Scientist: The target is phage replication protein O from Enterobacterales, possibly just one domain of it: MANTAEVINFPVPDVAPKEPRVADLDDGYTRLANELLDAVMCSGLPETELCILMAVWRKTYGYNKKMDWISNEQLEEMIQKHHTHCSTAKNSLIRKKVLIQEGRRVGMNIHISEWQTKNNGFCKNIS

The starting design is an 89-residue minibinder: PSKDDIMEALARIALEAKSYDHSVSLIKKTFSFETMREIVLQYSEEQMDQLFEDLKKKYSNVFGNNLALYNDLQDYYMYLFMKVKKLLQ

Backbone model:
């Protein structure tokens, strides 16, 4: 079999949208307490758990709510990670008390001192 | 199916499942489209939320030390419930 390994390497744009995407606060925003943002930034949480937190903020604070149900399948759509990883990450955040739950609904635990993360949300270099 | 039948089925799935993906497969087999259709037509979303609270209490021997398992079963079951509910509207 003659494999001519020469592949025409055209950079084919898969699904590149032509319209520009511009972030504008007039199109909506998510309010987040600075204390929560700071605590998450220095928490040492792995990437998938950080993505889950951002999805939770989008579904809660982004709609002026404290809690909402977000299925693992919906999380997969939002953060583009397999729903089994979303499930593991969400349950890990609940175990660490970074998220609280009420039935199937979840939200941020605003009592940061309860977080079972590496620094308990405290950063040495506060600017 | 009665609430007791649903809870017993979920408890059996919890005892049999070896992984998240296995539990999803078991839920799909146990709660087929036709079975879930009957459930959606018979029960409200709020009644299913209460069913899961009752499940945790009645089968605490299965779920008492495994919140992740309980959460995963509730999450996928309610995903199917809501998906079928939307298809019937």
């Amino acid at each position: 079999m003659a494999n001519t390994a020469e592949v025409i390497n055209f950079p084919v744009p898969d699904v590149a949208p032509k319209e520009p995407r511009v972030a504008d606060l007039d199109d909506g925003y998510t309010r987040l307490a600075n204390e929560l943002l700071d605590a998450v930034m220095c928490s040492g949480l792995p990437e998938t758990e950080l993505c889950i937190l951002m999805a939770v903020w989008r579904k809660t604070y982004g709609y002026n709510k404290k809690m909402d149900w977000i299925s693992n399948e919906q999380l997969e759509e939002m953060i583009q990670k397999h729903h089994t990883h979303c499930s593991t990450a969400k349950n890990s955040l609940i175990r660490k008390k970074v998220l609280i739950q009420e039935g199937r609904r979840v939200g941020m635990n605003i009592h940061i001192s309860e977080w079972q993360t590496k620094n308990n949300g405290f950063c040495k270099n506060i600017s | 199916p009665s609430k007791d039948d649903i809870m017993e089925a979920l408890a059996r799935i919890a005892l049999e499942a070896k992984s998240y993906d296995h539990s999803v497969s078991l839920i799909k087999k146990t709660f087929s489209f036709e079975t879930m259709r009957e459930i959606v037509l018979q029960y409200s979303e709020e009644q299913m939320d209460q069913l899961f609270e009752d499940l945790k209490k009645k089968y605490s021997n299965v779920f008492g030390n495994n919140l992740a398992l309980y959460n995963d079963l509730q999450d996928y079951y309610m995903y199917l419930f809501m998906k079928v509910k939307k298809l019937l509207q």

How does it sit?

Colleague: All structures here are computed, and every effect on binding is a prediction model's judgment of the interface rather than a measurement. Binder helix 6 makes most of the contacts. Its N71, D72 and D75 form hydrogen bonds, while M78 and M82 lie against target W69. From helix 4, E45 and D49 form salt bridges with target R104, and from helix 2, Y20 rests on target H83, T84 and S87.

Scientist: What does E45→L do to the binder?

Colleague: It is predicted to be very harmful. Leucine still touches target R104 but cannot form glutamate's salt bridge, which suggests that the charge matters beyond simple contact.

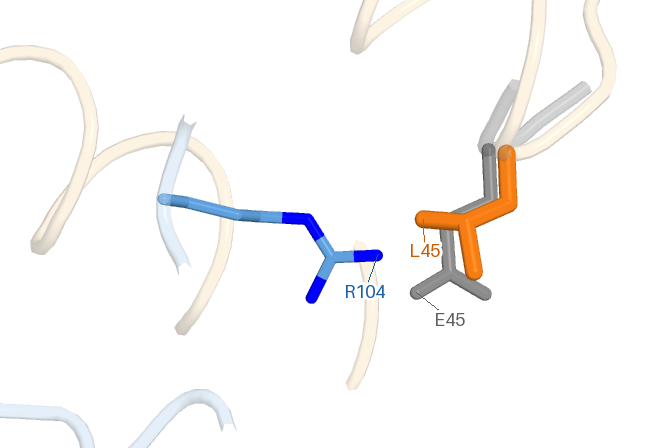
E45→L beside target R104, with the old side chain gray, the new one orange and the target blue. Each close-up shows one of several predicted models, with close polar atoms joined by dashes; some don't hold up in repeat predictions, and the text doesn't count them.

Scientist: And A68→D?

Colleague: That design scores above the start and becomes the incumbent, the design that subsequent mutations build on. Aspartate keeps alanine's contact with target N91 and adds a salt bridge to target R95. Pairing with that positive charge probably explains the gain.

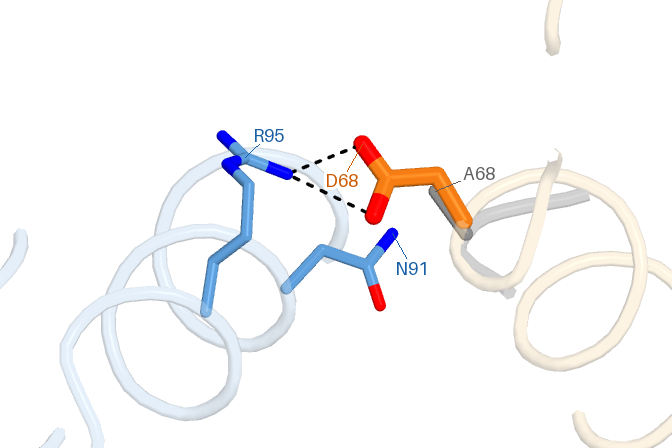
A68→D with target N91 and R95.

Scientist: How does Y20→K fare?

Colleague: It is predicted to be harmless, with no gain, so the incumbent stays. Lysine leaves target H83, keeps T84, reaches T88 and hydrogen-bonds to S87. Meanwhile, binder D21 and D72 lose their hydrogen bonds to target T84 and S87, respectively, so the changes may cancel.

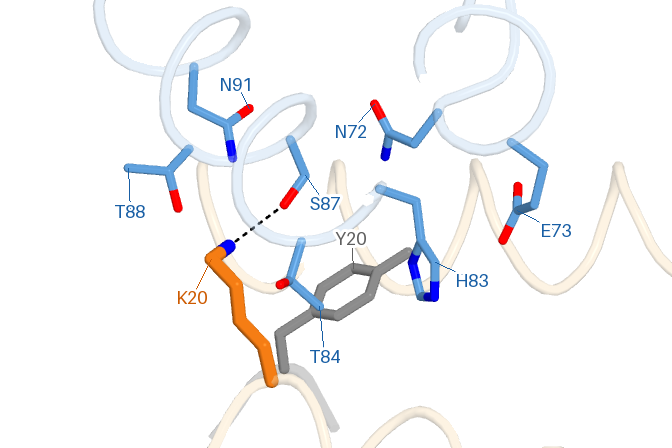
Y20→K near target H83, T84, S87 and T88.

Scientist: What about L67→E, D72→E, Q74→R and Y79→W together?

Colleague: The design is far less likely to bind, by the model, which cannot place it reliably. Binder D72 had hydrogen-bonded to target S87 and N91, and a longer acid may fit poorly. Arginine at 74 would also put positive charge beside target R104. No single mutation can be blamed.

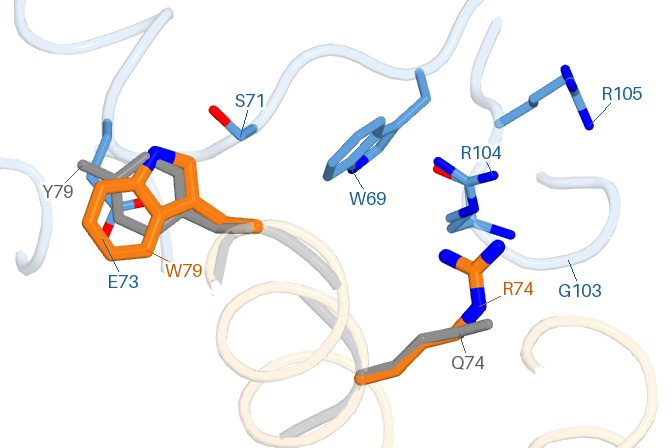
Y79→W and Q74→R laid onto the earlier design's pose, near target E73 and R104.

Scientist: Take E45→K, D49→N, L67→A and Q74→G.

Colleague: They score far below the incumbent, with no dependable binding arrangement. Both acids that paired with target R104 are gone, one replaced by a positive charge, and glycine removes another side chain that touched it. That plausibly undoes the site, though the effects cannot be separated.

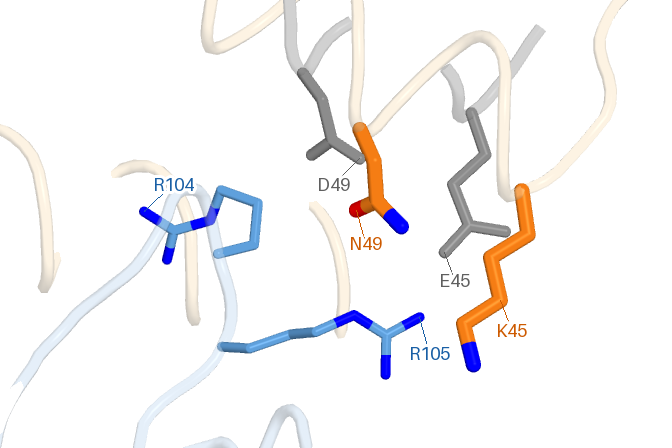
D49→N and E45→K near target R104 and R105.

Scientist: How about Y20→F, D21→E, D72→M and M78→F?

Colleague: This set is predicted to be harmful. Binder F20 retains only target T84, E21 grazes T84 where aspartate had hydrogen-bonded, and M72 gives up the bonds to target S87 and N91. F78 keeps methionine's contacts with target W69 and R104. The lost hydrogen bonds are a likely cause.

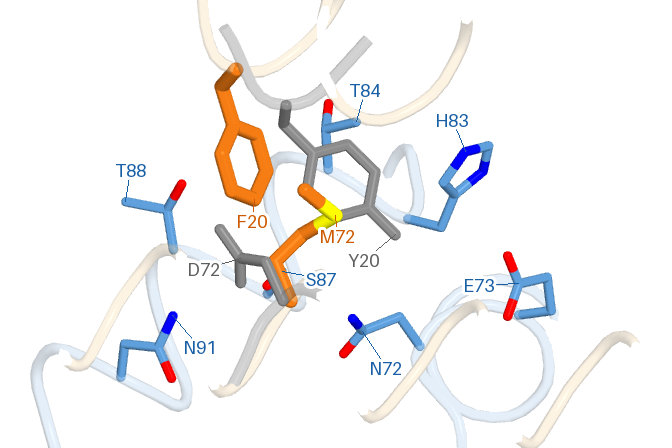
Y20→F and D72→M near target T84, S87 and N91.

Scientist: What happens with D68→Y, D72→N, Y76→R and M82→W?

Colleague: Binding becomes far less likely, by the model, and the binder's position is uncertain. Tyrosine cannot keep the salt bridge to target R95, asparagine neutralizes binder D72, and arginine replaces a ring beside target E73. Tryptophan might also crowd target W69. Any of these could contribute.

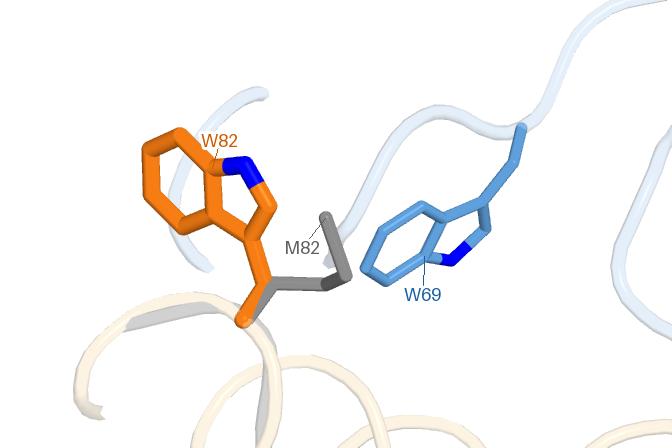
M82→W laid onto the earlier design's pose, beside target W69.

Scientist: And E45→H, L67→V, Q74→R and M78→Q?

Colleague: The combination is predicted to be very harmful, and no trustworthy complex emerges. Target R104 would lose an acidic partner and gain a positive neighbor, while target W69 would face a polar amide in place of methionine. These are suspects only.

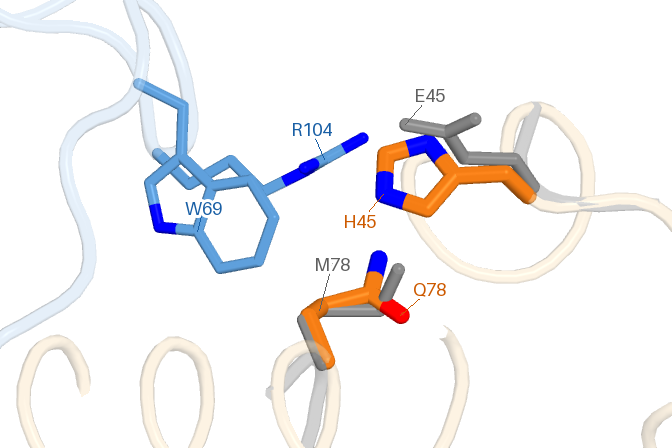
E45→H and M78→Q laid onto the earlier design's pose, with target W69 and R104.

Scientist: What of D49→E, N71→S, D72→E and Y79→F?

Colleague: That design scores far below the incumbent, without a credible docking position. Both acids lengthen, phenylalanine drops a hydroxyl, and serine may be too short for binder N71's hydrogen bonds to target N91 and Q101. Chemically similar replacements can still upset polar contacts that depend on reach.

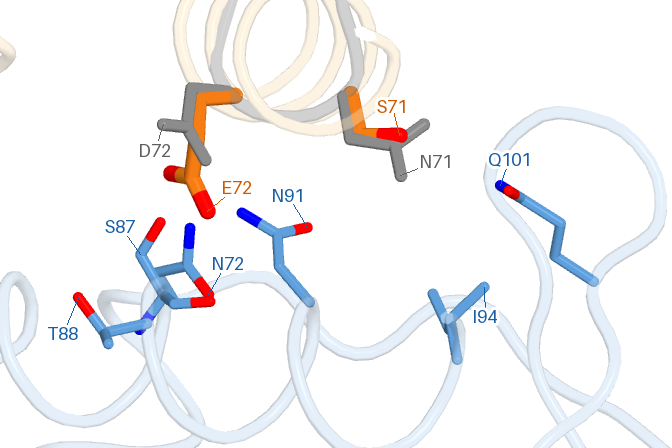
D72→E and N71→S laid onto the earlier design's pose, near target S87, N91 and Q101.

Scientist: What does E8→K do?

Colleague: It scores level with the incumbent and is not kept. Neither side chain at this helix 1 position touches the target consistently, which may be why reversing the charge matters little.

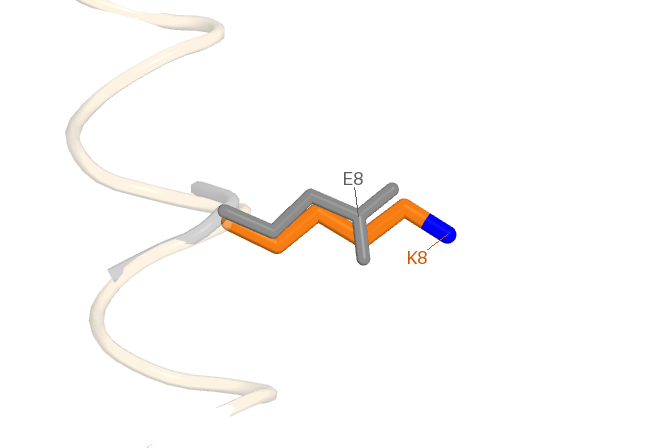
E8→K, with no target residue close enough to draw.

Scientist: And D75→G?

Colleague: By the model, the design is far less likely to bind, and its placement becomes unreliable. Binder D75 had hydrogen-bonded to target W69 and N72, including the N72 backbone, and formed a salt bridge with target K90. Glycine offers no side chain for that network and may also loosen helix 6.

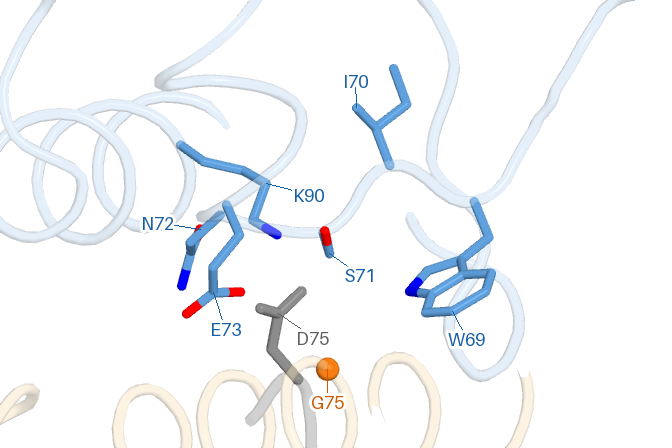
D75→G near target W69, S71, N72 and K90.

Scientist: How does A11→V compare?

Colleague: The prediction is that it is harmless but no better, so it is dropped. Like alanine, the larger valine in helix 1 makes no lasting contact with the target.

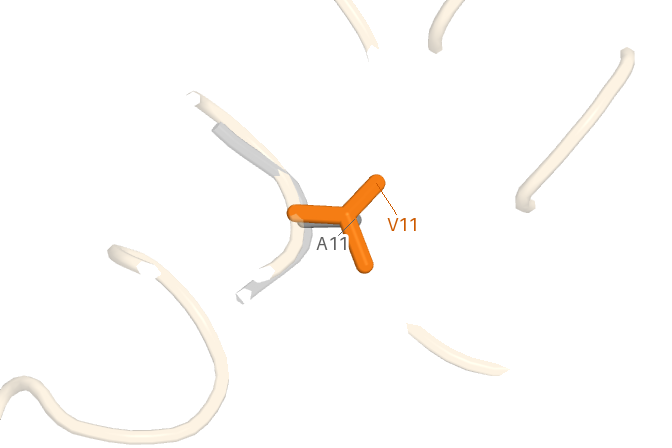
A11→V, with no target residue within drawing range.

Scientist: What about D49→E alone?

Colleague: It scores far below the incumbent. Glutamate keeps the salt bridge to target R104 and also lies against it, so the contacts do not explain the drop. Perhaps the extra length spoils the geometry.

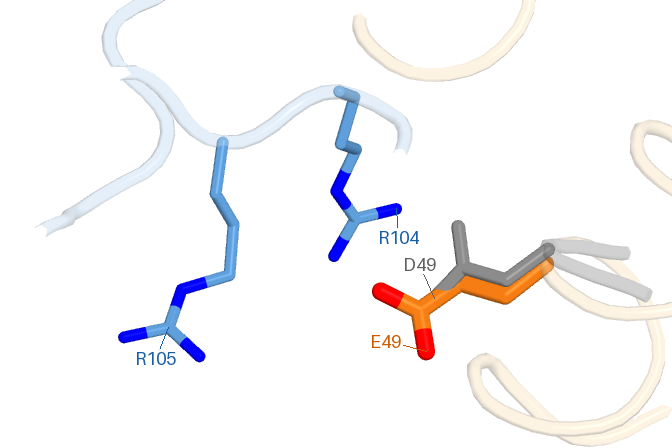
D49→E with target R104 and R105.

Scientist: Take D4→E, Y20→K, S23→L and G64→E.

Colleague: Together they are predicted to be helpful, and all four enter the new incumbent. Binder K20 trades contact with target H83 for T88 and a hydrogen bond to S87. Binder Y76 now hydrogen-bonds to H83, including its backbone, and touches target N72, while binder D75 no longer sits close to the like charge of target E73. Hydrogen bonds from binder D21 to target T84 and binder N71 to target N91 disappear.

The rearrangement may explain the gain, but no single mutation earns the credit. Y20→K alone was neutral, and the other three make no persistent target contact.

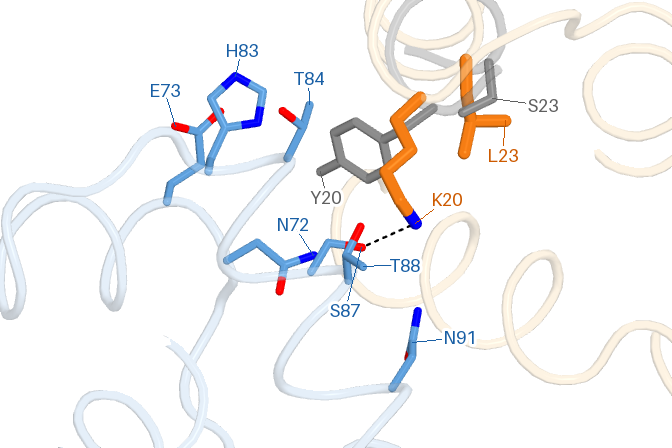
Y20→K and S23→L, with target H83, T84, S87 and T88.

Scientist: How do V24→G, Q74→E, Y76→I and M78→Q fare?

Colleague: They score far below the new incumbent. Isoleucine loses all of binder Y76's contacts, including the hydrogen bonds to target H83, and glycine loses valine's light touch on H83. Binder E74 and Q78 keep their predecessors' partners, but K20, E45 and Y79 each shed a contact. Losing the tyrosine is a plausible cause, though it is not isolated.

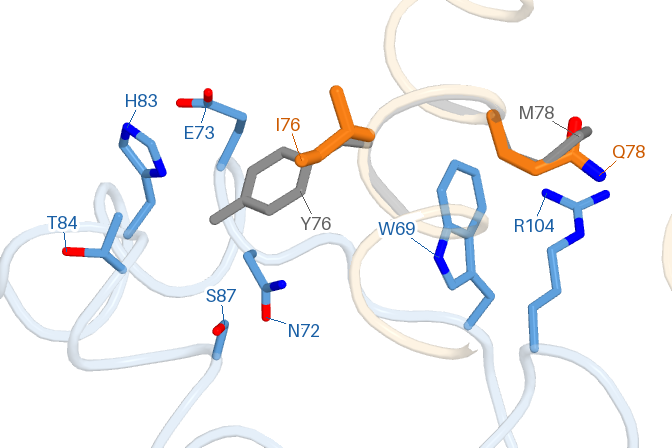
Y76→I and M78→Q near target W69, N72, H83 and R104.

Scientist: And D68→T?

Colleague: The model makes that design less likely to bind. Threonine still touches target N91 but loses the salt bridge to R95, and nearby hydrogen bonds reshuffle, with some gained and others lost. As with alanine, the missing negative charge seems to be the cost.

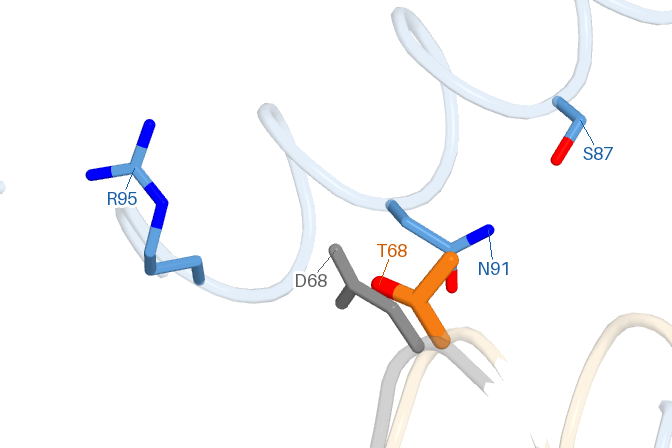
D68→T with target S87, N91 and R95.

Scientist: What does D49→Q do?

Colleague: It is predicted to be very harmful, leaving no convincing placement for the binder. Glutamine is neutral and cannot form the salt bridge to target R104. Since glutamate also fared badly, this position appears to need aspartate's short reach, and probably its charge too.

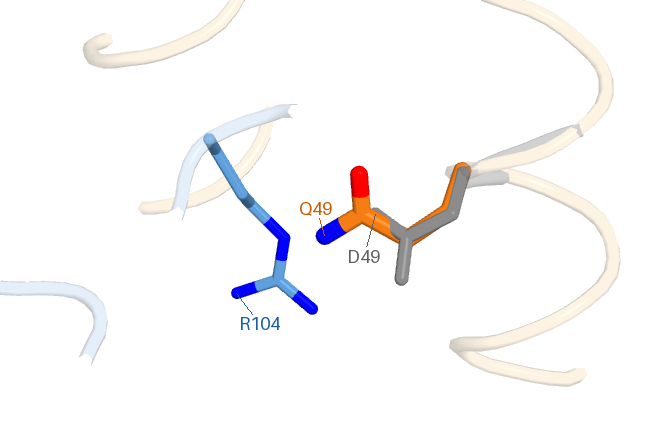
D49→Q laid onto the earlier design's pose, beside target R104.

Scientist: Which design is best overall?

Colleague: The one carrying A68→D plus D4→E, Y20→K, S23→L and G64→E. It scores above the start, and its interface is predicted with confidence.

Its sequence is: PSKEDIMEALARIALEAKSKDHLVSLIKKTFSFETMREIVLQYSEEQMDQLFEDLKKKYSNVFENNLDLYNDLQDYYMYLFMKVKKLLQ

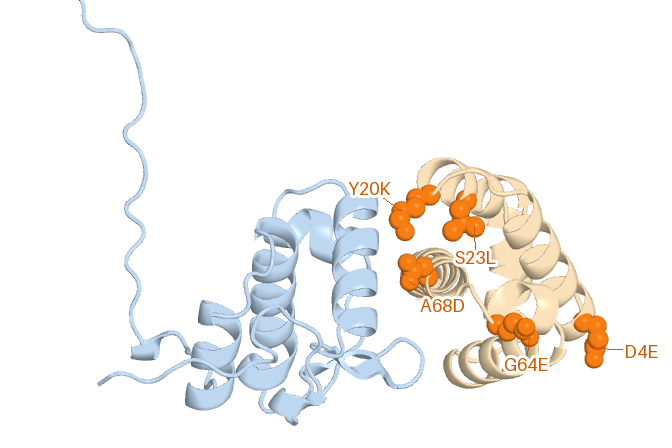
The final complex, with the target pale blue, the binder pale orange and side chains that differ from the start as orange spheres.

Scientist: So what does this target want from a binder?

Colleague: The predictions favor well-placed acids facing its positive residues: binder E45 and D49 at target R104, binder D68 at target R95, and binder D75 at target K90, where it also hydrogen-bonds to W69 and N72. Single mutations support each of these.

Evidence for the rest comes mostly from contacts and grouped mutations. It favors binder N71 and D72 for hydrogen bonds to target Q101, S87 and N91, binder Y76 for hydrogen bonds to target H83, and the nonpolar M78 and M82 against target W69. Binder position 20 accepts tyrosine or lysine, and positions 8 and 11 tolerate the changes tried.

The predictions argue against neutralizing the key acids or lengthening D49, even with its charge preserved, and more tentatively against replacing D72 or putting positive charge beside target R104.